User: The target is HTH hxlR-type domain-containing protein.

Target sequence: MTECVPSHTPLEETGFGYTLSLINGKYKMIIMYWLYEKNVMRFNEMQRCIGNISFRTLSNTLKELERDKLIIRKEYPQIPPKVEYRLSERGQSLIPLLDMMCDWGERNMNS

Starting binder: SDEAERILDAHIEAMRKLAEEGSPEGKREAFAVMWAAAVHIADVGEKNPELGKRLMRRMMDAMKEVDRKQRES

A model of the two together, with the target as the first chain:
Amino acid sequence: MTECVPSHTPLEETGFGYTLSLINGKYKMIIMYWLYEKNVMRFNEMQRCIGNISFRTLSNTLKELERDKLIIRKEYPQIPPKVEYRLSERGQSLIPLLDMMCDWGERNMNS
Amino acid sequence: SDEAERILDAHIEAMRKLAEEGSPEGKREAFAVMWAAAVHIADVGEKNPELGKRLMRRMMDAMKEVDRKQRES
């Protein structure tokens, strides 16, 4: 899978905040592609598959995707709770456009 | 309908201007606009699948045009 470059940061603070914002945009696409590939994933599985992503960054990115209704979070009542994520129908419909965005980002942001 | 189309038009225009600017910052902002457009298209498609499909085609065509122009420059 081609690596996508995130957009300009809306969370300006310092250079670090700018970098995190770019990473979050990148991770949104990466998460959606993993869910497209794997169908259903748990948090730890995603963190392992993506690699080099902090708990906080993954958690925040998932919340943003859920807020935009691109993924579905399902919690199972057990101890400890099991939580699973999958693409919503809405998220699934965007995959072709995300393919084009990823291709564009590679050509334009890595040159 | 007309409102959804106008919103997409604004995103496409912003994307074109930012990508044409050619700076690294402009390109990053163009990418953010593309994401916002994708969310808009998904919102429209949830309520009106046919309109959503049309907006998707329009957005994809616009991106192909931007891509083509950049390869030619």
């Amino acid at each position: 899978m081609t690596e996508c470059v995130p957009s300009h940061t809306p969370l300006e603070e310092t250079g670090f905040g700018y970098t995190l914002s770019l990473i979050n945009g990148k991770y949104k696409m990466i998460i959606m592609y993993w869910l497209y590939e794997k169908n259903v994933m748990r948090f730890n599985e995603m963190q392992r598959c993506i690699g080099n992503i902090s708990f906080r960054t993954l958690s925040n990115t998932l919340k943003e995707l859920e807020r935009d209704k691109l993924i579905i979070r399902k919690e199972y009542p057990q101890i400890p709770p099991k939580v699973e994520y999958r693409l919503s129908e809405r998220g699934q419909s965007l995959i072709p456009l995300l393919d084009m965005m990823c291709d564009w980002g590679e050509r334009n942001m890595n040159s | 309908s007309d409102e959804a189309e106008r919103i997409l038009d604004a995103h496409i225009e912003a994307m074109r201007k930012l990508a044409e600017e050619g700076s690294p910052e402009g390109k990053r902002e163009a990418f953010a606009v593309m994401w916002a457009a994708a969310v808009h298209i998904a919102d429209v498609g949830e309520k009106n699948p046919e309109l959503g499909k049309r907006l998707m085609r329009r957005m994809m065509d616009a991106m192909k045009e931007v891509d083509r122009k950049q390869r030619e420059s």

Reply: All structures here are model-generated, and the effects on binding are predicted by scoring them rather than measured.

User: The first variant is A19V. Ala19, in the binder's first helix, only grazes the target's Trp104. What happens?

Reply: The replacement is predicted to be helpful, and this becomes the working design. Val19 rests against Trp104, probably because its extra methyl groups reach the ring more easily. Binder Ala38 eases away from target Leu97.

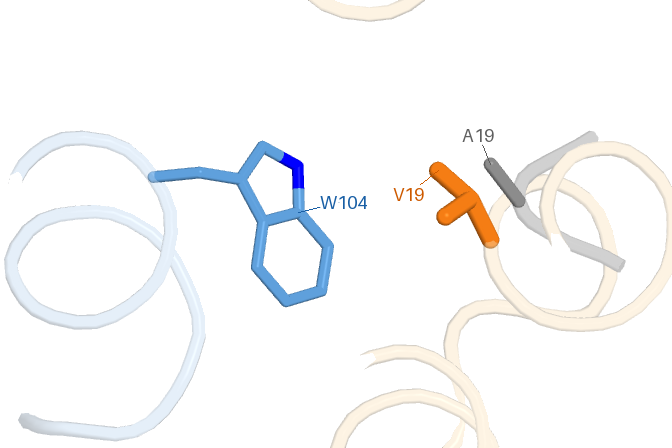
A19V beside target Trp104, with the old side chain gray, the new one orange and target residues blue. Each close-up shows one of several predicted models, with close polar atoms joined by dashes; a bond that most other predictions lack is treated as absent in the text.

User: What about D43S with M56A? Asp43 forms a salt bridge with target Arg90, and Met56 lies against target Leu94 and Leu97.

Reply: The variant ranks lower and is dropped. Neither new residue holds a steady contact, although binder Met60 now reaches Leu97. Giving up a charge pair and hydrophobic packing together, with little in return, may be the cost.

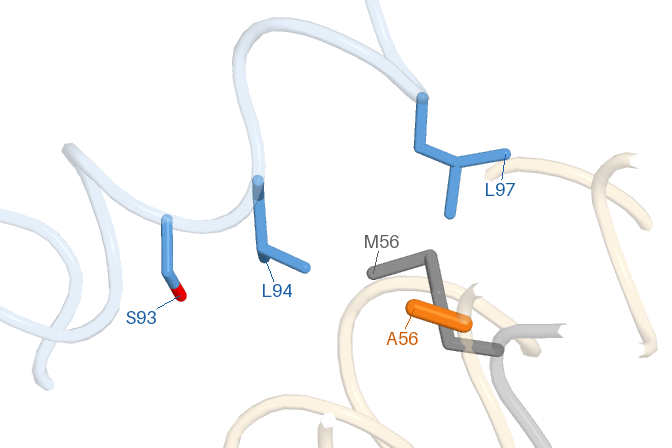
M56A with target Ser93, Leu94 and Leu97.

User: And E29L with N48D? Glu29 brushes target Tyr18, while Asn48 sits in a loop without lasting target contact.

Reply: The pair is predicted to be harmless, ranking about level, so the working design stays. Neither Leu29 nor Asp48 engages the target, which likely explains the indifference.

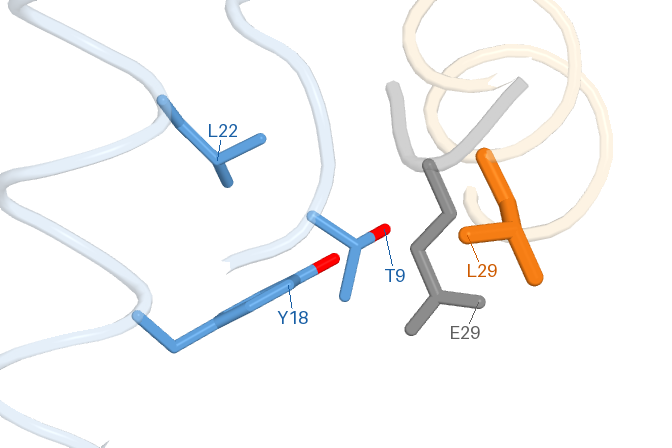
E29L with target Thr9, Tyr18 and Leu22.

User: How do E29A, A30K, V33F and M63F fare? Glu29 and Ala30 graze the target's Tyr18 and Trp104 respectively, Val33 has no steady partner, and Met63 lies on the target's Met100 and Met101.

Reply: They rank far lower and are discarded. No reliable bound arrangement emerges, so there are no new contacts to read. A rigid ring may fit poorly where flexible Met63 sat, but any of the replacements could contribute.

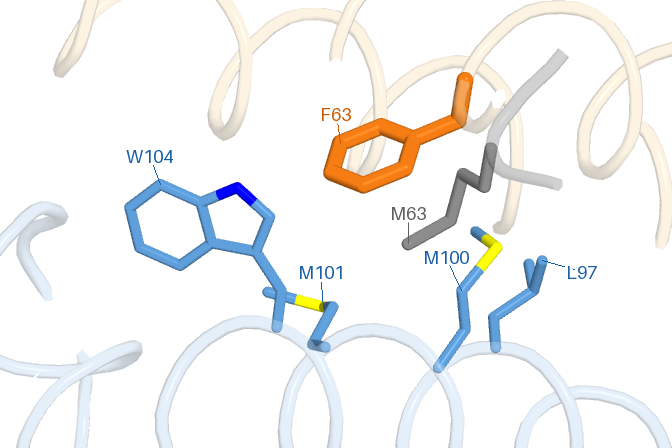
M63F with target Leu97, Met100, Met101 and Trp104.

User: Suppose E29L, A38V, N48D and M56A come together. Ala38 lightly touches the target's Leu94 and Leu97, Met56 packs against both, and Glu29 and Asn48 have little or no contact.

Reply: This ranks far higher, and all four enter the working design. Val38, in the second helix, nestles against target Leu97, Leu98 and Met101, while Ala56 only skims Leu94. Binder Val39 gains target Asp68 and binder Met60 gains Leu97, though Ala42 loses its backbone hydrogen bond to target Arg90.

Leu29 and Asp48 stay off the target and were neutral before, which points to positions 38 and 56. Valine plausibly fills a hydrophobic hollow while alanine leaves room nearby.

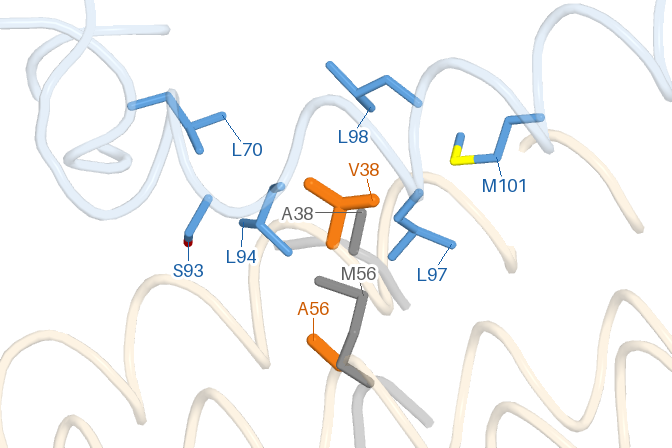
A38V and M56A with target Leu70, Leu94, Leu97, Leu98 and Met101.

User: What of H11L, F31L, A56L and D67E? His11 has no steady partner, Phe31 contacts target Phe16, Ile23, Met101, Trp104 and Met109, Ala56 skims target Leu94, and Asp67 pairs with target Arg107.

Reply: The set is predicted to be harmful and is left behind. Leu31 keeps Phe16 and Met109 and finds target Thr19 and Leu20, but loses Ile23, Met101 and Trp104. Leu56 reaches target Leu97 as binder Val38 loses target Leu98. Glu67 keeps the salt bridge and touches Trp104, and Leu11 stays clear. Losing the ring at 31 and adding bulk at 56 are both plausible causes.

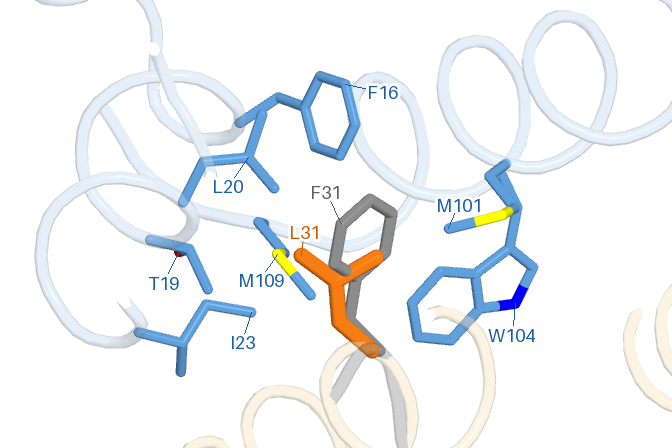
F31L with target Phe16, Ile23, Met101, Trp104 and Met109.

User: What does A56M do alone? Ala56, in the third helix, is only just in touch with target Leu94.

Reply: It ranks far lower, so alanine stays. Met56 packs against the target's Ser93, Leu94 and Pro96, yet the added contact brings no benefit. With Val38 present, a long side chain here may keep the helices from settling onto the target.

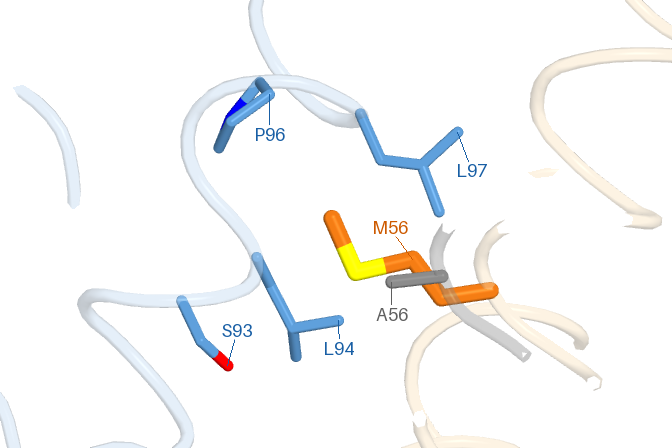
A56M with target Ser93, Leu94, Pro96 and Leu97.

User: How about K27R, R28I, F31M and K64A? Lys27 lies along target Trp104 and Asn108, hydrogen bonding to the latter. Arg28 touches target Met109, Phe31 occupies the patch around target Trp104, and Lys64 rests on target Met100.

Reply: These are predicted to be very harmful and are not kept. The binder has no dependable placement. Several neighboring contacts are altered at once, so the responsible replacement is unknown.

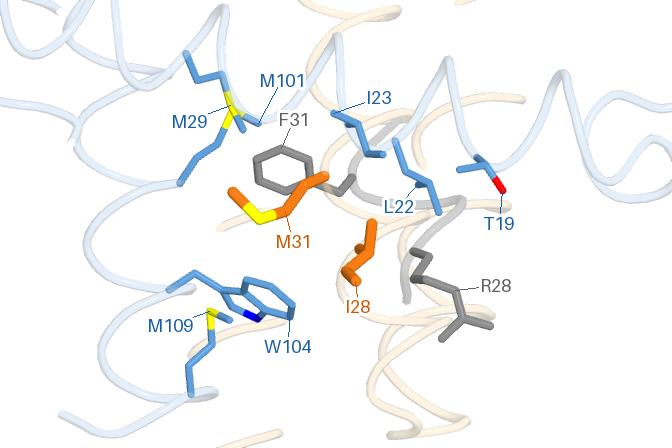
F31M and R28I with target residues including Leu22, Met101, Trp104 and Met109.

User: And K27I, F31L, R54E and K64E? Lys27, Phe31 and Lys64 have those same partners, and Arg54 has none that lasts.

Reply: The variant ranks far lower, with no trustworthy complex, and is dropped. Removing the ring at 31 may matter, as may reversing two positive charges, but the effects cannot be separated.

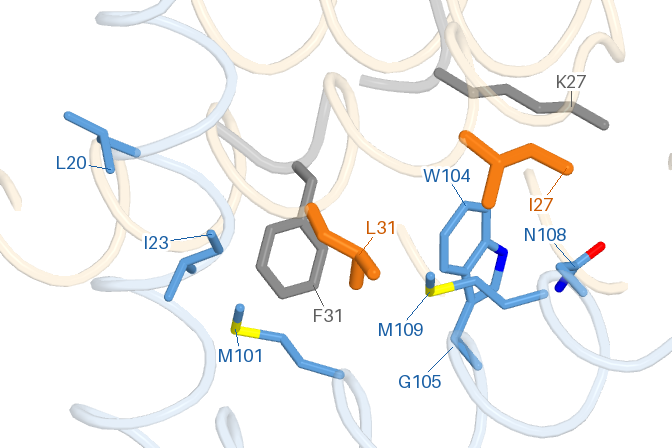
F31L and K27I with target residues including Met101, Trp104, Asn108 and Met109.

User: What follows from R28F with Q70V? Arg28 rests on target Met109, and Gln70 hydrogen bonds to target Trp104 and Asn108.

Reply: The pair is predicted to be strongly harmful and is set aside. Phe28 contacts target Leu22 and Met109, but Val70, whose side chain cannot hydrogen bond, merely brushes Asn108. Binder Lys27 leaves Trp104 and bonds to the Asn108 backbone, while binder Val38 and Ala42 gain contacts with target Leu94 and Arg90. Those gains apparently fail to offset a looser hold around Trp104.

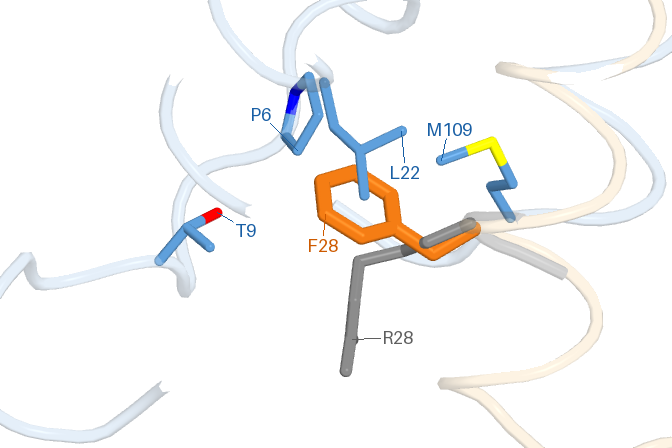
R28F with target Pro6, Thr9, Leu22 and Met109, the old binder laid onto the new pose.

User: What about R28V, W35D, M63Y and Q70S? Trp35 spans the target's Lys28, Met29, Leu65, Leu70, Leu98 and Met101. Met63 covers target Met100 and Met101, and Arg28 and Gln70 sit as just described.

Reply: This ranks far lower and is discarded, with no credible docking to inspect. Putting a small, charged aspartate into tryptophan's largely hydrophobic pocket is an obvious suspect, though it is not tested alone.

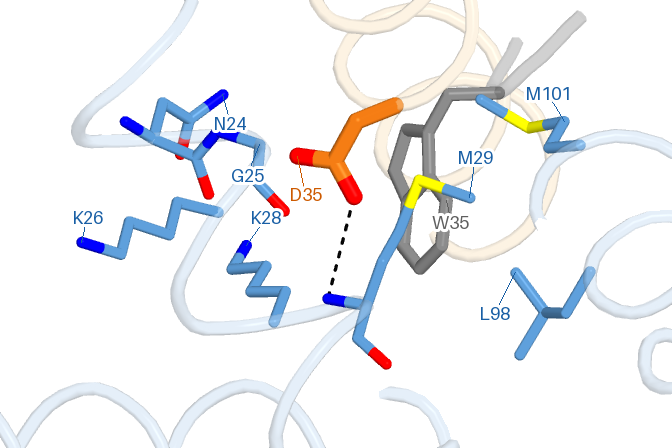
W35D with target residues including Lys28, Met29, Leu98 and Met101.

User: How do D43S and E46D do? In the working design, Asp43 has no steady target contact, and Glu46 grazes target Lys69 and Arg90.

Reply: They are predicted to be helpful, and both join the working design. Asp46 settles against Lys69, Ser43 stays free, and binder Val38 adds target Leu70. The shorter acid may sit better beside the positive lysine, although no salt bridge is modelled. Unlike in its earlier appearance, D43S has no salt bridge to sacrifice, which may make it tolerable now.

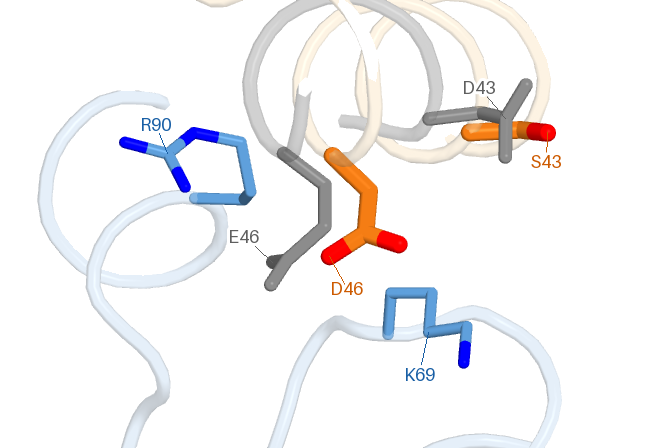
E46D and D43S with target Lys69 and Arg90.

User: And K27I with F31M? Lys27 lies on target Trp104 and Asn108, and Phe31 now sits against target Met101, Trp104 and Met109.

Reply: The variant ranks lower and is not adopted. Ile27 keeps lysine's partners and adds Met109, and binder Arg28 gains target Leu22, but Met31 retains only Trp104. A flexible chain probably covers this patch less well than a flat ring, though Ile27 may share the blame.

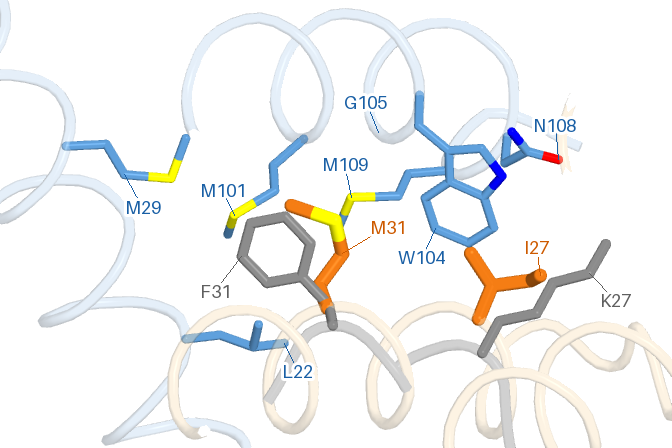
F31M and K27I with target residues including Met101, Trp104, Asn108 and Met109.

User: What happens with K27Y, A30S, I41E and A42L? Lys27 contacts target Trp104 and Asn108, Ala30 grazes that tryptophan, and Ile41 and Ala42 lie against target Leu94 and Leu70 respectively.

Reply: The combination is predicted to be very harmful and is dropped. Its placement is too uncertain to give contacts. A charge against Leu94 or crowding at Leu70 could be responsible, among other possibilities.

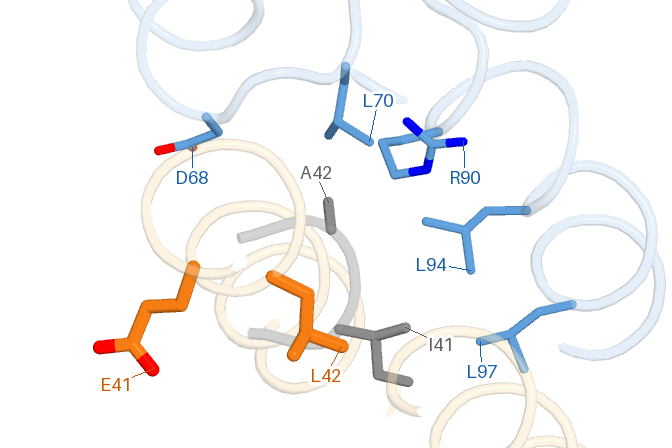
A42L and I41E with target Leu70, Arg90, Leu94 and Leu97, the variant laid onto the earlier design's pose.

User: What of M63Y with K64L? Both old residues lean on target Met100, and Met63 also meets target Met101.

Reply: They rank far lower, without a reliable bound structure, so the working design stands. Every variant with an aromatic residue at 63 shares this result, suggesting that the site prefers a pliable chain, although each carries other replacements.

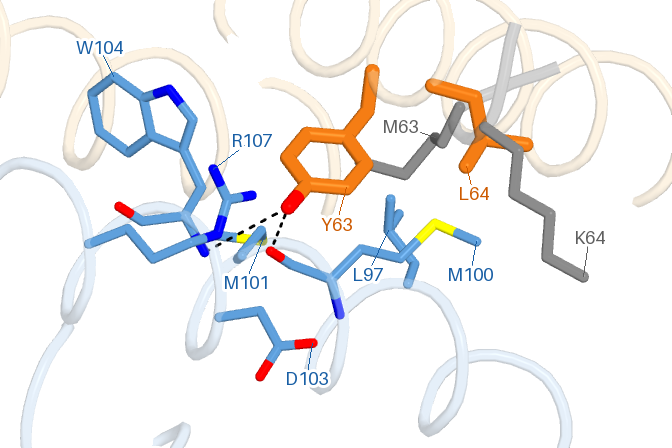
M63Y and K64L with target Leu97, Met100, Met101, Trp104 and Arg107.

User: And R28Y with Q70N? Arg28 now touches target Phe16, and Gln70 hydrogen bonds to target Trp104 and Asn108.

Reply: The pair is predicted to be strongly harmful and is not kept. Tyr28 lies on target Leu22 and Met109. Asn70 bonds to Asn108 but not Trp104, perhaps being too short. Binder Lys27 also loses Trp104, binder Val38 trades target Leu70 and Met101 for Leu94, and binder Ala42 meets target Arg90. As with R28F and Q70V, the binder seems to shift, and either replacement could drive that.

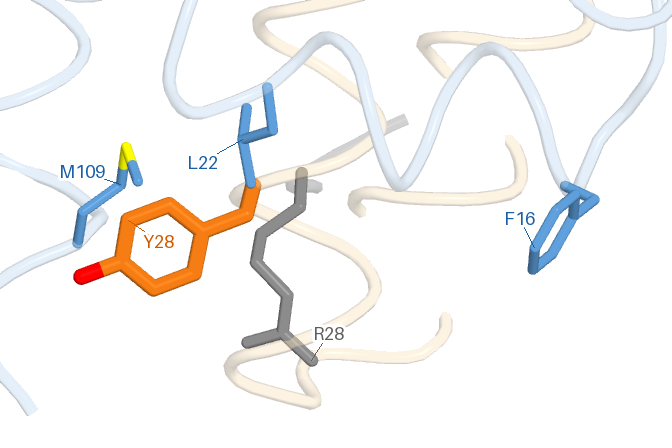
R28Y with target Phe16, Leu22 and Met109.

User: Which design is best overall?

Reply: The one carrying A19V, E29L, A38V, D43S, E46D, N48D and M56A. It ranks far higher than the start, and its interface is confidently predicted.

Final sequence: SDEAERILDAHIEAMRKLVEEGSPEGKRLAFAVMWAAVVHIASVGDKDPELGKRLARRMMDAMKEVDRKQRES

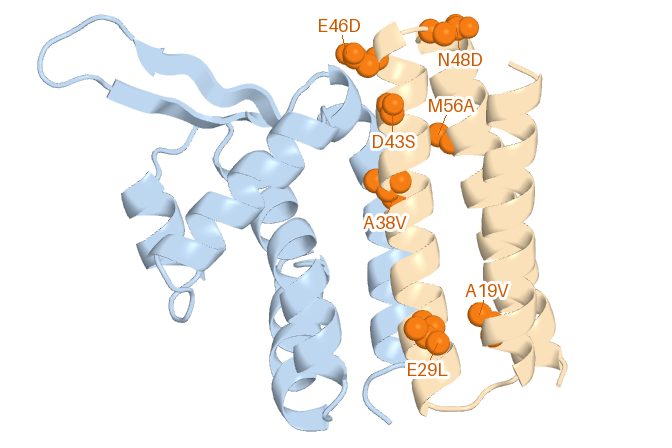
The whole final complex, with the target pale blue, the binder pale orange and side chains that differ from the start as orange spheres.

User: What does this target want from a binder?

Reply: The predictions favor close hydrophobic packing along the target helix that runs through Leu94, Leu97, Met101 and Trp104. The binder's second helix supplies aromatic Phe31 and Trp35, along with Met34, compact Val38, Ile41 and small Ala42. Its third adds flexible methionines at 59, 60 and 63, and its first sets Val19 against Trp104.

At the edges, they favor keeping binder Lys27 and Gln70 by target Trp104 and Asn108, an acid at 67 facing target Arg107, and binder Asp46 beside target Lys69. Binder positions 29 and 48 appear tolerant.

The clearest thing to avoid is a long side chain at 56 once Val38 is present. On weaker evidence from combined replacements, the predictions also disfavor losing the rings at 31 or 35, placing aromatics at 28 or 63, shortening Gln70 and putting charge into the hydrophobic core.